The starting design is a 94-residue helical minibinder, modelled against a SET domain-containing protein-lysine N-methyltransferase from Ignavibacteriota.

Target sequence: MKSLDKGWEDKFVIKKSKIKGAGKGVFATKEIKKGEHIGYYTGKAIKAKQLDKEPYISSLFILQITKNHFIYGEGKESNFVSFINHSNKPNAELIVSTRWKTGRIAAIRKIKPGEEIFYNYSDGYWKALEKTPG

Starting design: QSFELLFAEGPDSQRGQIINRIARRIQLEAAREVRERGGGADLEEVVRETAERVIEDFAERMDPALAEEIRREAERVVAEHPDVFLEYARRALQ

The two are predicted to dock like this:
Amino acid sequence: MKSLDKGWEDKFVIKKSKIKGAGKGVFATKEIKKGEHIGYYTGKAIKAKQLDKEPYISSLFILQITKNHFIYGEGKESNFVSFINHSNKPNAELIVSTRWKTGRIAAIRKIKPGEEIFYNYSDGYWKALEKTPG
Amino acid sequence: QSFELLFAEGPDSQRGQIINRIARRIQLEAAREVRERGGGADLEEVVRETAERVIEDFAERMDPALAEEIRREAERVVAEHPDVFLEYARRALQ
Repeated sequence: MKSLDKGWEDKFVIKKSKIKGAGKGVFATKEIKKGEHIGYYTGKAIKAKQLDKEPYISSLFILQITKNHFIYGEGKESNFVSFINHSNKPNAELIVSTRWKTGRIAAIRKIKPGEEIFYNYSDGYWKALEKTPG
Repeated sequence: QSFELLFAEGPDSQRGQIINRIARRIQLEAAREVRERGGGADLEEVVRETAERVIEDFAERMDPALAEEIRREAERVVAEHPDVFLEYARRALQ
């Protein structure tokens, strides 16, 4: 998974986000076309039950693919995509494949060099509490 | 009450995932606190105190705009669905 976006540094850089308090973000260094693939969110695959304990229970770097499939976006297996921040006015989108258990980011419009990449974390529904492990 | 109705825009929402994880952590930590206090525990007080702490632990590490959304939604879930948390905490006394 991590090797799928080898060479990403040609078009992107990680640096301080333009959003106060967001820490680092991902910026385009070249033009990105509408619909262009930006990257896969990589990391260790974990199940819902594993979210009950550290390091997962407190992590902000968790991407949900299905009710029972999550990607832990920190550490050795993670990549630059986990640094992409949220916006209600995004220039990219998260595309989830439940069949292939992947999440990837793609541009929803042309992105100019120097722009920070954002997708909307709030797209779609969130899960009911009664589905927690119990 | 089911969080599934709050995912009207798609099957997997990262904001909803965050809210679910906050809710789950509240359940686990409140249950642990109730076990430590024993049969005299005020379950509602423990849940309320735990919720405040957990929500802020997540929110303080987010950008301000996302944090405000997360606080508002998590606090609403706790206020509107207290039985979800109280039932789990009560099981800790068994």

The binder's second helix makes most of the contacts. Its Gln14 sits against target Leu63, Leu94 and Tyr121, Gln17 against target Ile62, Gln64 and Phe70, and Arg21, Arg24 and Arg25 along the target stretch from Leu51 to Ser59. From the third helix, Phe58 and Arg61 rest on target Leu60, while Leu66 in the fourth meets target His86 and Tyr121. All structures and binding effects described here are computed, and none is measured. Each trial mutates the parent, meaning the best design so far, and is compared with it.

The first trial, E4D+P64L, is expected to hurt binding. Binder Glu4 only grazes target Lys67, and binder Pro64, at the start of the fourth helix, lies against target Gly21. The variant cannot be placed reliably on the target. Proline often suits a helix's first turn, but either mutation could be responsible.

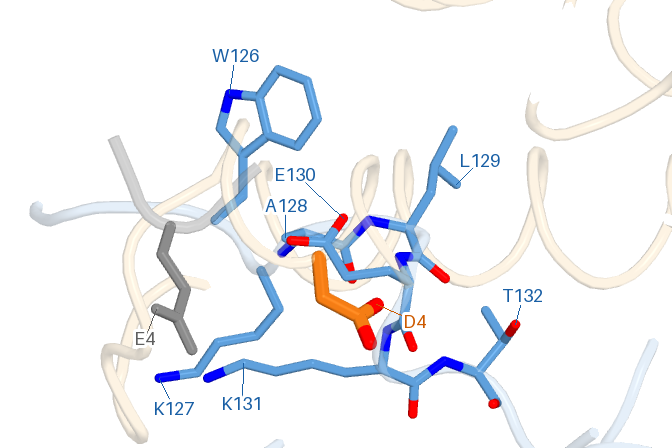
E4D overlaid on the parent's pose near target Trp126 to Thr132, with the old side chain gray, the new one orange and target residues blue. The close-ups each come from a single predicted structure, whose polar contacts are dashed; the discussion ignores those that don't recur across predictions.

E73L gives lower predicted affinity. Binder Glu73, in the fourth helix, has no consistent contact to lose, yet with leucine the docking becomes uncertain. The contacts do not explain this, and the starting design remains the parent.

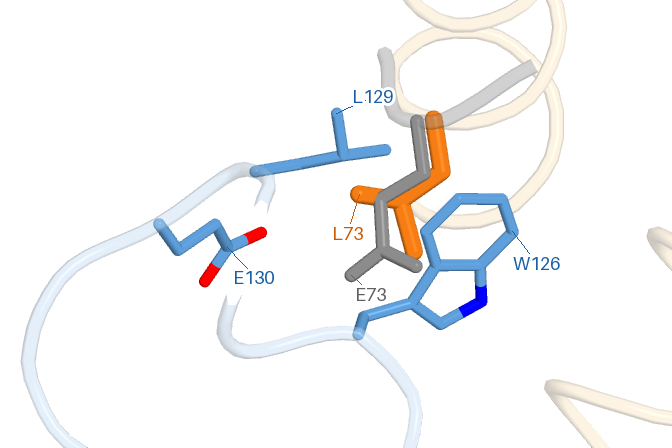
E73L beside target Trp126, Leu129 and Glu130.

With G10L+E73N, the predicted effect is positive, and the pair is carried forward. Neither original residue holds a steady contact. Now binder Leu10, in the loop before the second helix, brushes target Gln64, and Asn73 packs against target Trp126. The pose shifts, bringing binder Asp12 onto target Tyr125 and Arg15 onto target His86, while Gln14 leaves target Leu63, Gln64 and Leu94. A small, neutral polar group may suit the tryptophan's surroundings better than glutamate or leucine, though Asn73 is not tested alone.

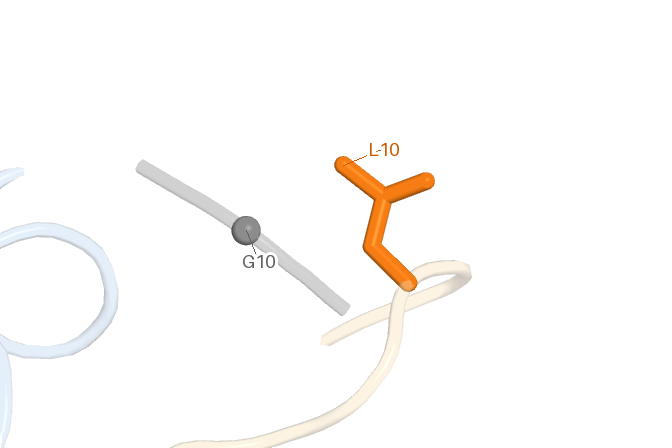
G10L with the old binder overlaid on the new pose, and no target residue near enough to draw.

P11L+Q14L makes a much poorer predicted binder. In the parent, loop residue Pro11 lies against target Ile65, and Gln14 hydrogen-bonds to target Tyr41 and Tyr119 while resting on Tyr121. The variant has no dependable binding mode. Leucine cannot supply those side-chain hydrogen bonds, and losing proline may also loosen the loop.

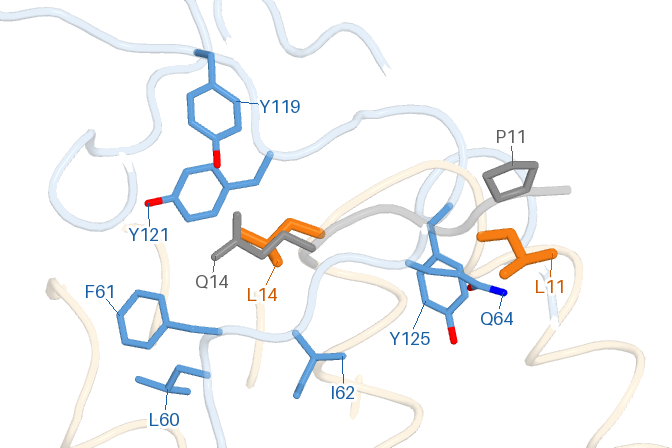
P11L+Q14L overlaid on the parent's pose, with target Ile62, Gln64, Tyr119, Tyr121 and Tyr125.

Predicted affinity is far lower for E9R+F58M. The first mutation reverses the charge of a binder loop residue that forms a salt bridge with target Lys67. The second replaces an aromatic ring on target Ser58 and Leu60 with a flexible chain. Either could explain why the model settles on no clear pose.

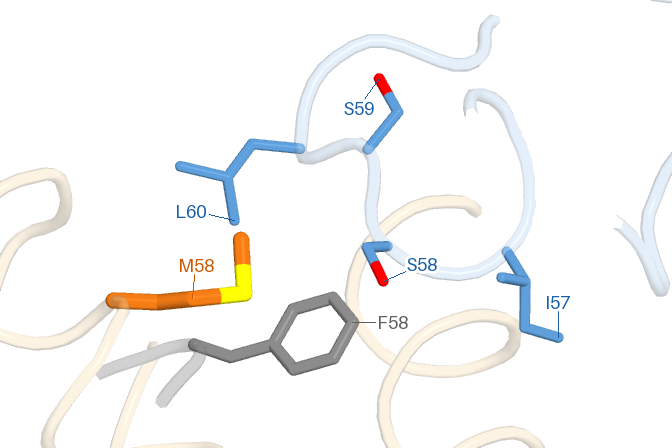
F58M overlaid on the parent's pose, next to target Ile57 to Leu60.

E9F alone has a strongly negative predicted effect. Phenylalanine cannot form the salt bridge to target Lys67, and the binder's placement again becomes doubtful. Since both replacements remove the negative charge, that pairing probably helps hold this parent in position.

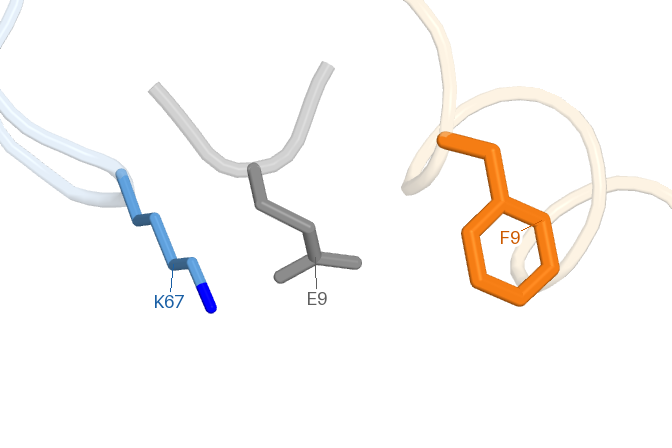
E9F overlaid on the parent's pose, with target Lys67.

Q14I+F58R is much less likely to bind, by the model. Isoleucine removes the amide that links binder position 14 to target Tyr41 and Tyr119, and arginine brings a charge to where binder Phe58 covers target Leu60. No convincing complex forms, and the two costs cannot be separated.

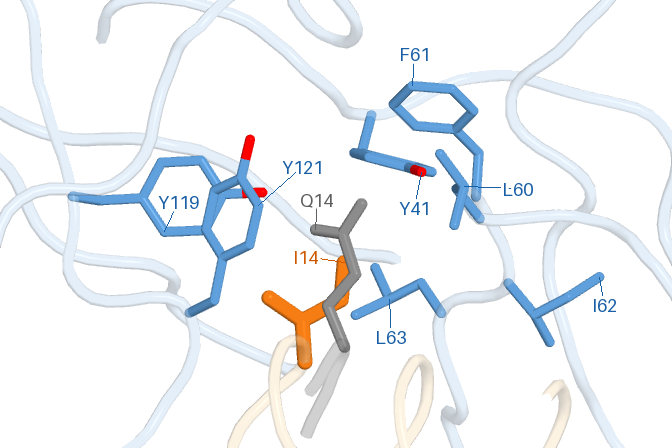
Q14I overlaid on the parent's pose, among target Tyr41, Leu63, Tyr119 and Tyr121.

For P11I+R76Q, the predicted effect is negative. Binder Pro11 packs against target Ile65, whereas Arg76 in the fourth helix only skims target Trp126 and Glu130. The variant's pose is unresolved. Proline may help shape the loop, but this trial also removes a positive charge near a target glutamate.

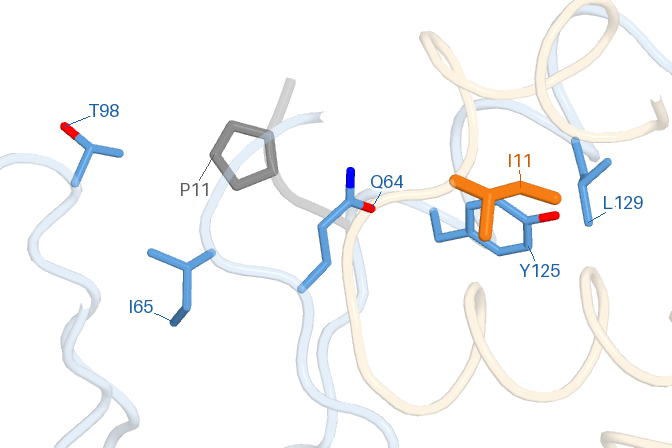
P11I overlaid on the parent's pose, near target Gln64, Ile65, Tyr125 and Leu129.

Q14L by itself is expected to hurt binding badly. Leucine is about the size of glutamine but cannot hydrogen-bond to target Tyr41 and Tyr119, and the model finds no reliable fit. This mutation is thus enough for a large loss without P11L, suggesting that the site needs polar partners as well as bulk.

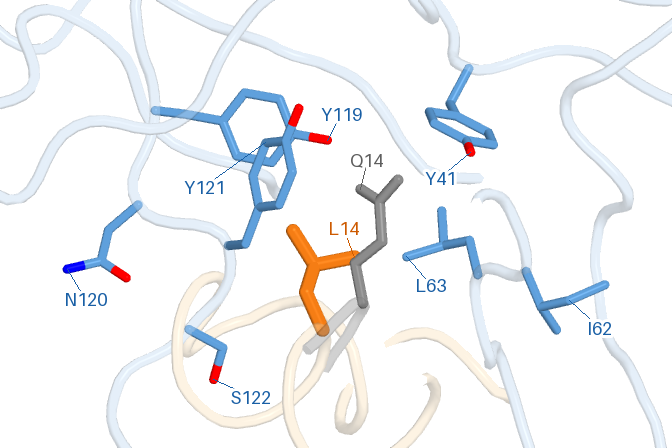
Q14L overlaid on the parent's pose, with target Tyr41, Leu63, Tyr119 and Tyr121.

Q14N+R24K also has far lower predicted affinity. Both mutations keep the chemistry and shorten the reach. Asparagine may fall short of the target tyrosines, while lysine may not reproduce binder Arg24's salt bridge with target Asp52 and its packing on Ile57. With no trustworthy pose, both explanations remain inferences.

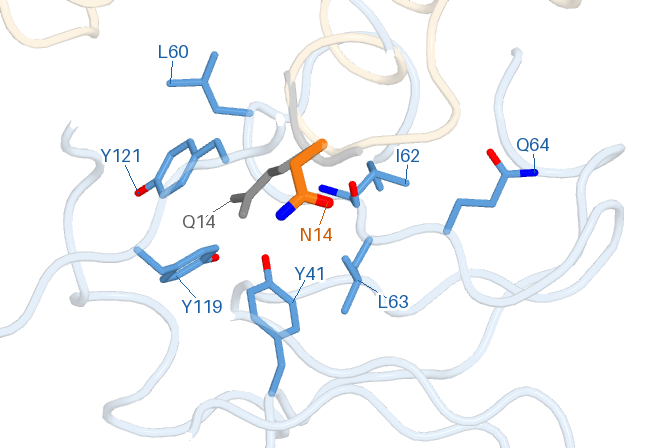
Q14N overlaid on the parent's pose, near target Tyr41, Leu63, Tyr119 and Tyr121.

Q17Y yields a much poorer predicted binder. Binder Gln17 fits against target Ile62 and Phe70 and hydrogen-bonds to Gln64. With tyrosine the docking is uncertain, perhaps because a rigid ring is too large for a space that a slender amide can fill.

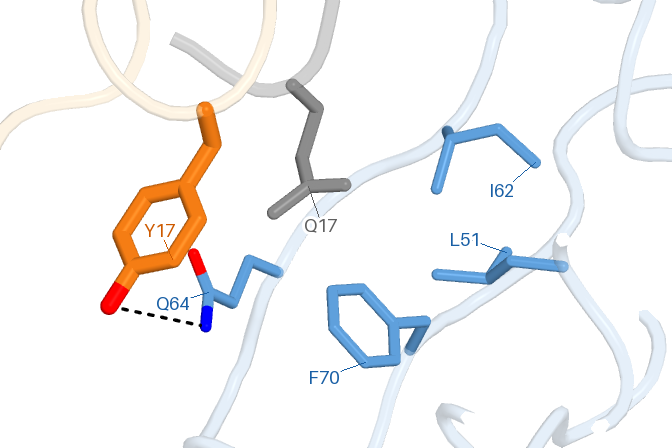
Q17Y among target Leu51, Ile62, Gln64 and Phe70.

The predicted effect of H81E is strongly negative. Binder His81, in the loop after the fourth helix, makes only glancing contact with target Pro133, yet the variant loses any well-defined pose. So light a contact does not account for the size of the loss.

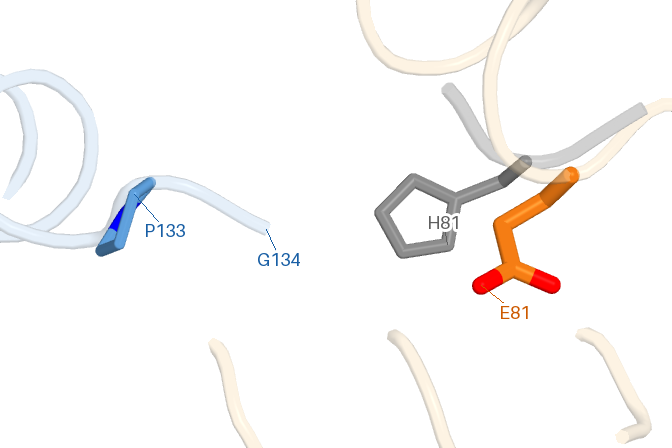
H81E near target Pro133 and Gly134.

R15E+A65E is expected to help, and becomes the parent. Binder Arg15 hydrogen-bonds to target His86 and lies on Tyr121. Its replacement instead hydrogen-bonds to target Ser122 and pairs backbone to backbone with Tyr121. Binder position 65 has no steady contact before or after. The pose shifts, adding a hydrogen bond from binder Glu69 to target Ser122 but drawing Gln17 off target Ile62 and Phe70. A shorter residue at 15 may let the backbones approach, though neither mutation is isolated.

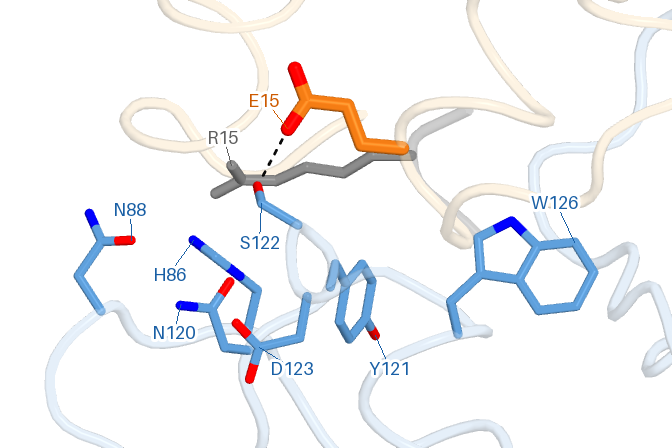
R15E with target His86, Asn88, Tyr121, Ser122 and Trp126.

D63G raises predicted affinity and is kept. Binder Asp63, in the turn before the fourth helix, rests on target Ala22, whereas glycine only brushes the target loop from Ile19 to Ala22. Binder Glu65 now packs against target His86. A smaller, more flexible turn may allow the fourth helix to settle against the target.

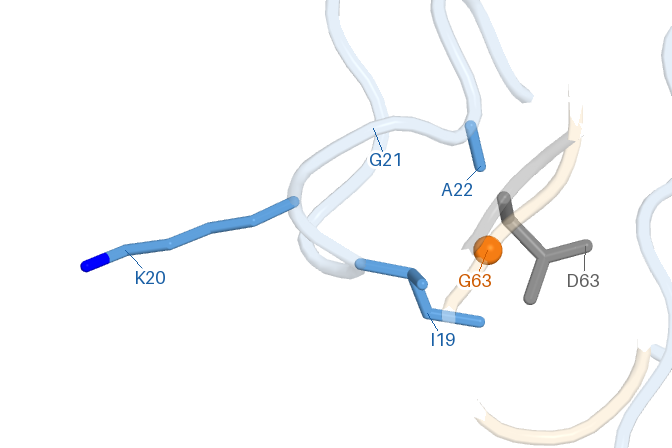
D63G beside target Ile19, Lys20, Gly21 and Ala22.

D12H+I19L makes a better predicted binder and takes over as parent. Binder Asp12 packs on target Trp126. Histidine keeps that contact and adds hydrogen bonds to target Gln64 and Trp126, plus one involving backbone with Tyr125. Binder Gln14 also regains target Leu63. Binder position 19 makes no steady contact either way, so the histidine is the more visible explanation, but the leucine could act through the binder's own packing.

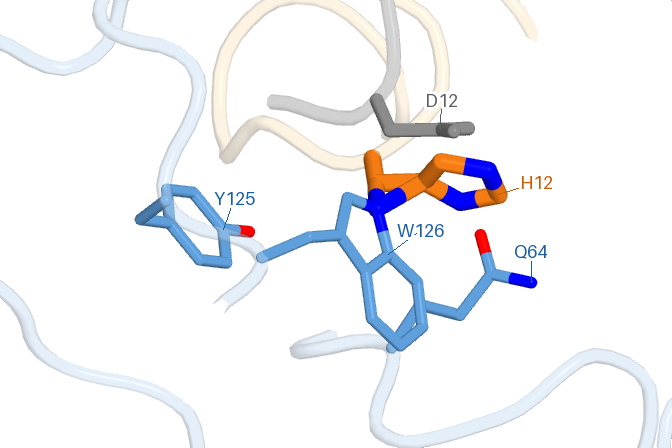
D12H with target Gln64, Tyr125 and Trp126.

Q14A is less likely to bind, by the model. Alanine retains the backbone hydrogen bond and packing with target Tyr121 but no longer reaches Leu63 or Tyr119, and a new contact between binder His12 and target Val96 does not compensate. The loss is milder than with leucine, although the parent differs. Glutamine appears to offer a combination of length and polarity that every replacement tried lacks.

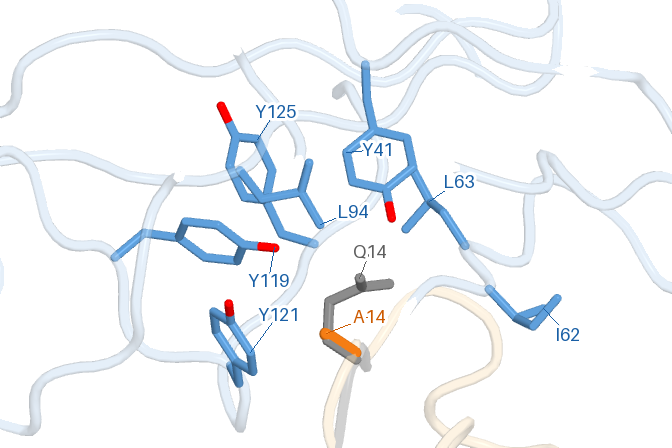
Q14A among target Tyr41, Leu63, Leu94, Tyr119 and Tyr121.

R21L+L66S is expected to hurt severely. Binder Arg21 lies along target Leu51 and Ile57, and Leu66 covers target His86 and Tyr121. Shortening one and making the other small and polar leaves no credible pose. Lost packing on two helices is a plausible cause, with each mutation's share unknown.

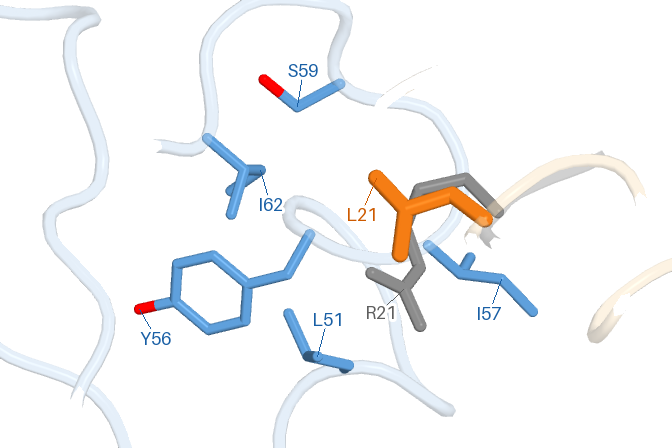
R21L near target Leu51, Tyr56, Ile57, Ser59 and Ile62.

With R24G+F58V, predicted affinity is much lower. Glycine gives up the salt bridge to target Asp52, hardly reaches Ile57 and may weaken the second helix. Valine still meets target Leu60 but loses Ser58. Binder Phe3 gains contact with target Asp52 and Ile57, but Ile18 leaves target Leu60 and Arg25 loses its hydrogen bond to target Ser58, suggesting a wider disturbance.

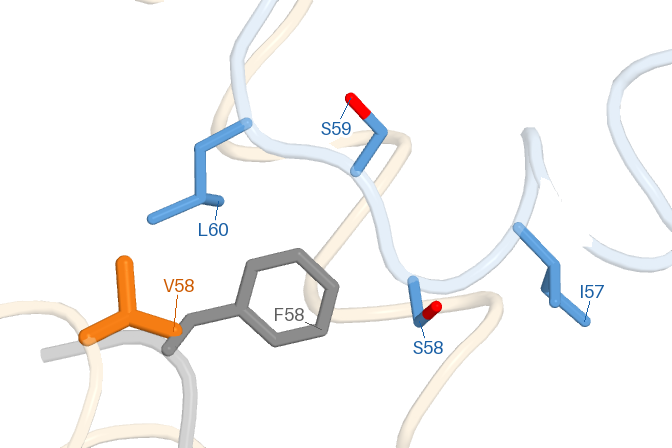
F58V beside target Ile57, Ser58, Ser59 and Leu60.

E15A has a positive predicted effect and is retained. Alanine gives up the hydrogen bond to target Ser122 but keeps the backbone pairing with Tyr121, packs on both and adds Trp126. Binder His12 leaves that tryptophan, while Phe7 gains target Leu129 and Thr132 and Leu10 gains target Tyr125. From arginine through glutamate to alanine, the pattern suggests that a close fit matters more here than charge.

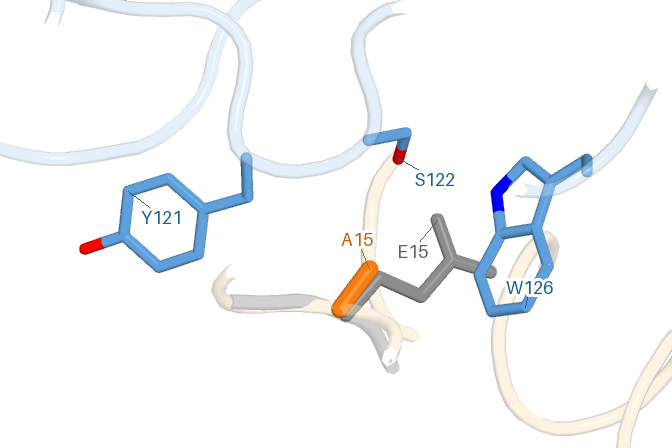
E15A against target Tyr121, Ser122 and Trp126.

This variant is the best design overall. It carries G10L+D12H+R15A+I19L+D63G+A65E+E73N and is a far better predicted binder than the start, with a confidently modelled interface.

Final design: QSFELLFAELPHSQAGQILNRIARRIQLEAAREVRERGGGADLEEVVRETAERVIEDFAERMGPELAEEIRRNAERVVAEHPDVFLEYARRALQ

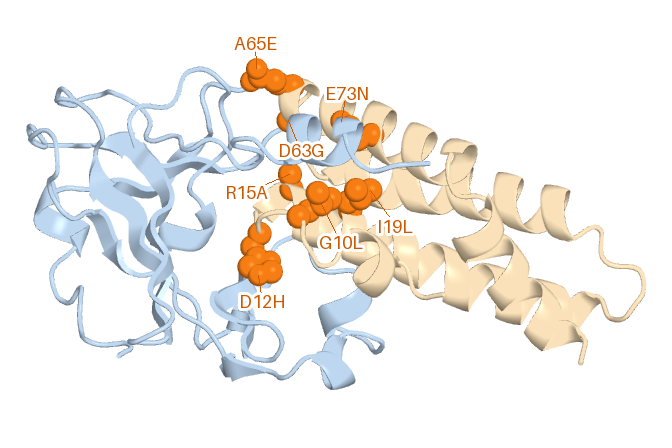
The whole final complex, with the target pale blue, the binder pale orange and side chains that differ from the start shown as orange spheres.

The predictions favor a second helix held close to target Tyr121, with binder positions 14 and 15 both pairing with its backbone. Position 14 prefers glutamine, which reaches target Tyr41, Leu63 and Tyr119, and position 15 prefers a small residue such as alanine. Gln17 suits the space by target Ile62, Gln64 and Phe70. On less direct evidence from paired mutations, the model also favors Arg21 and Arg24 by target Leu51, Asp52 and Ile57, Phe58 on target Leu60, and Leu66 on target His86 and Tyr121.

Around this core, the best design covers the target helix from Tyr125 to Glu130 with nonpolar Phe7 and Leu10 and polar Glu69 and Asn73. It places His12 by target Gln64 and favors glycine in the turn at binder position 63. The predictions argue against nonpolar or shortened side chains at binder position 14, tyrosine at 17, leucine at 73 and removal of the negative charge at 9. They also advise caution at the rim, where replacing the lightly engaged binder His81 with glutamate carries a large computed cost.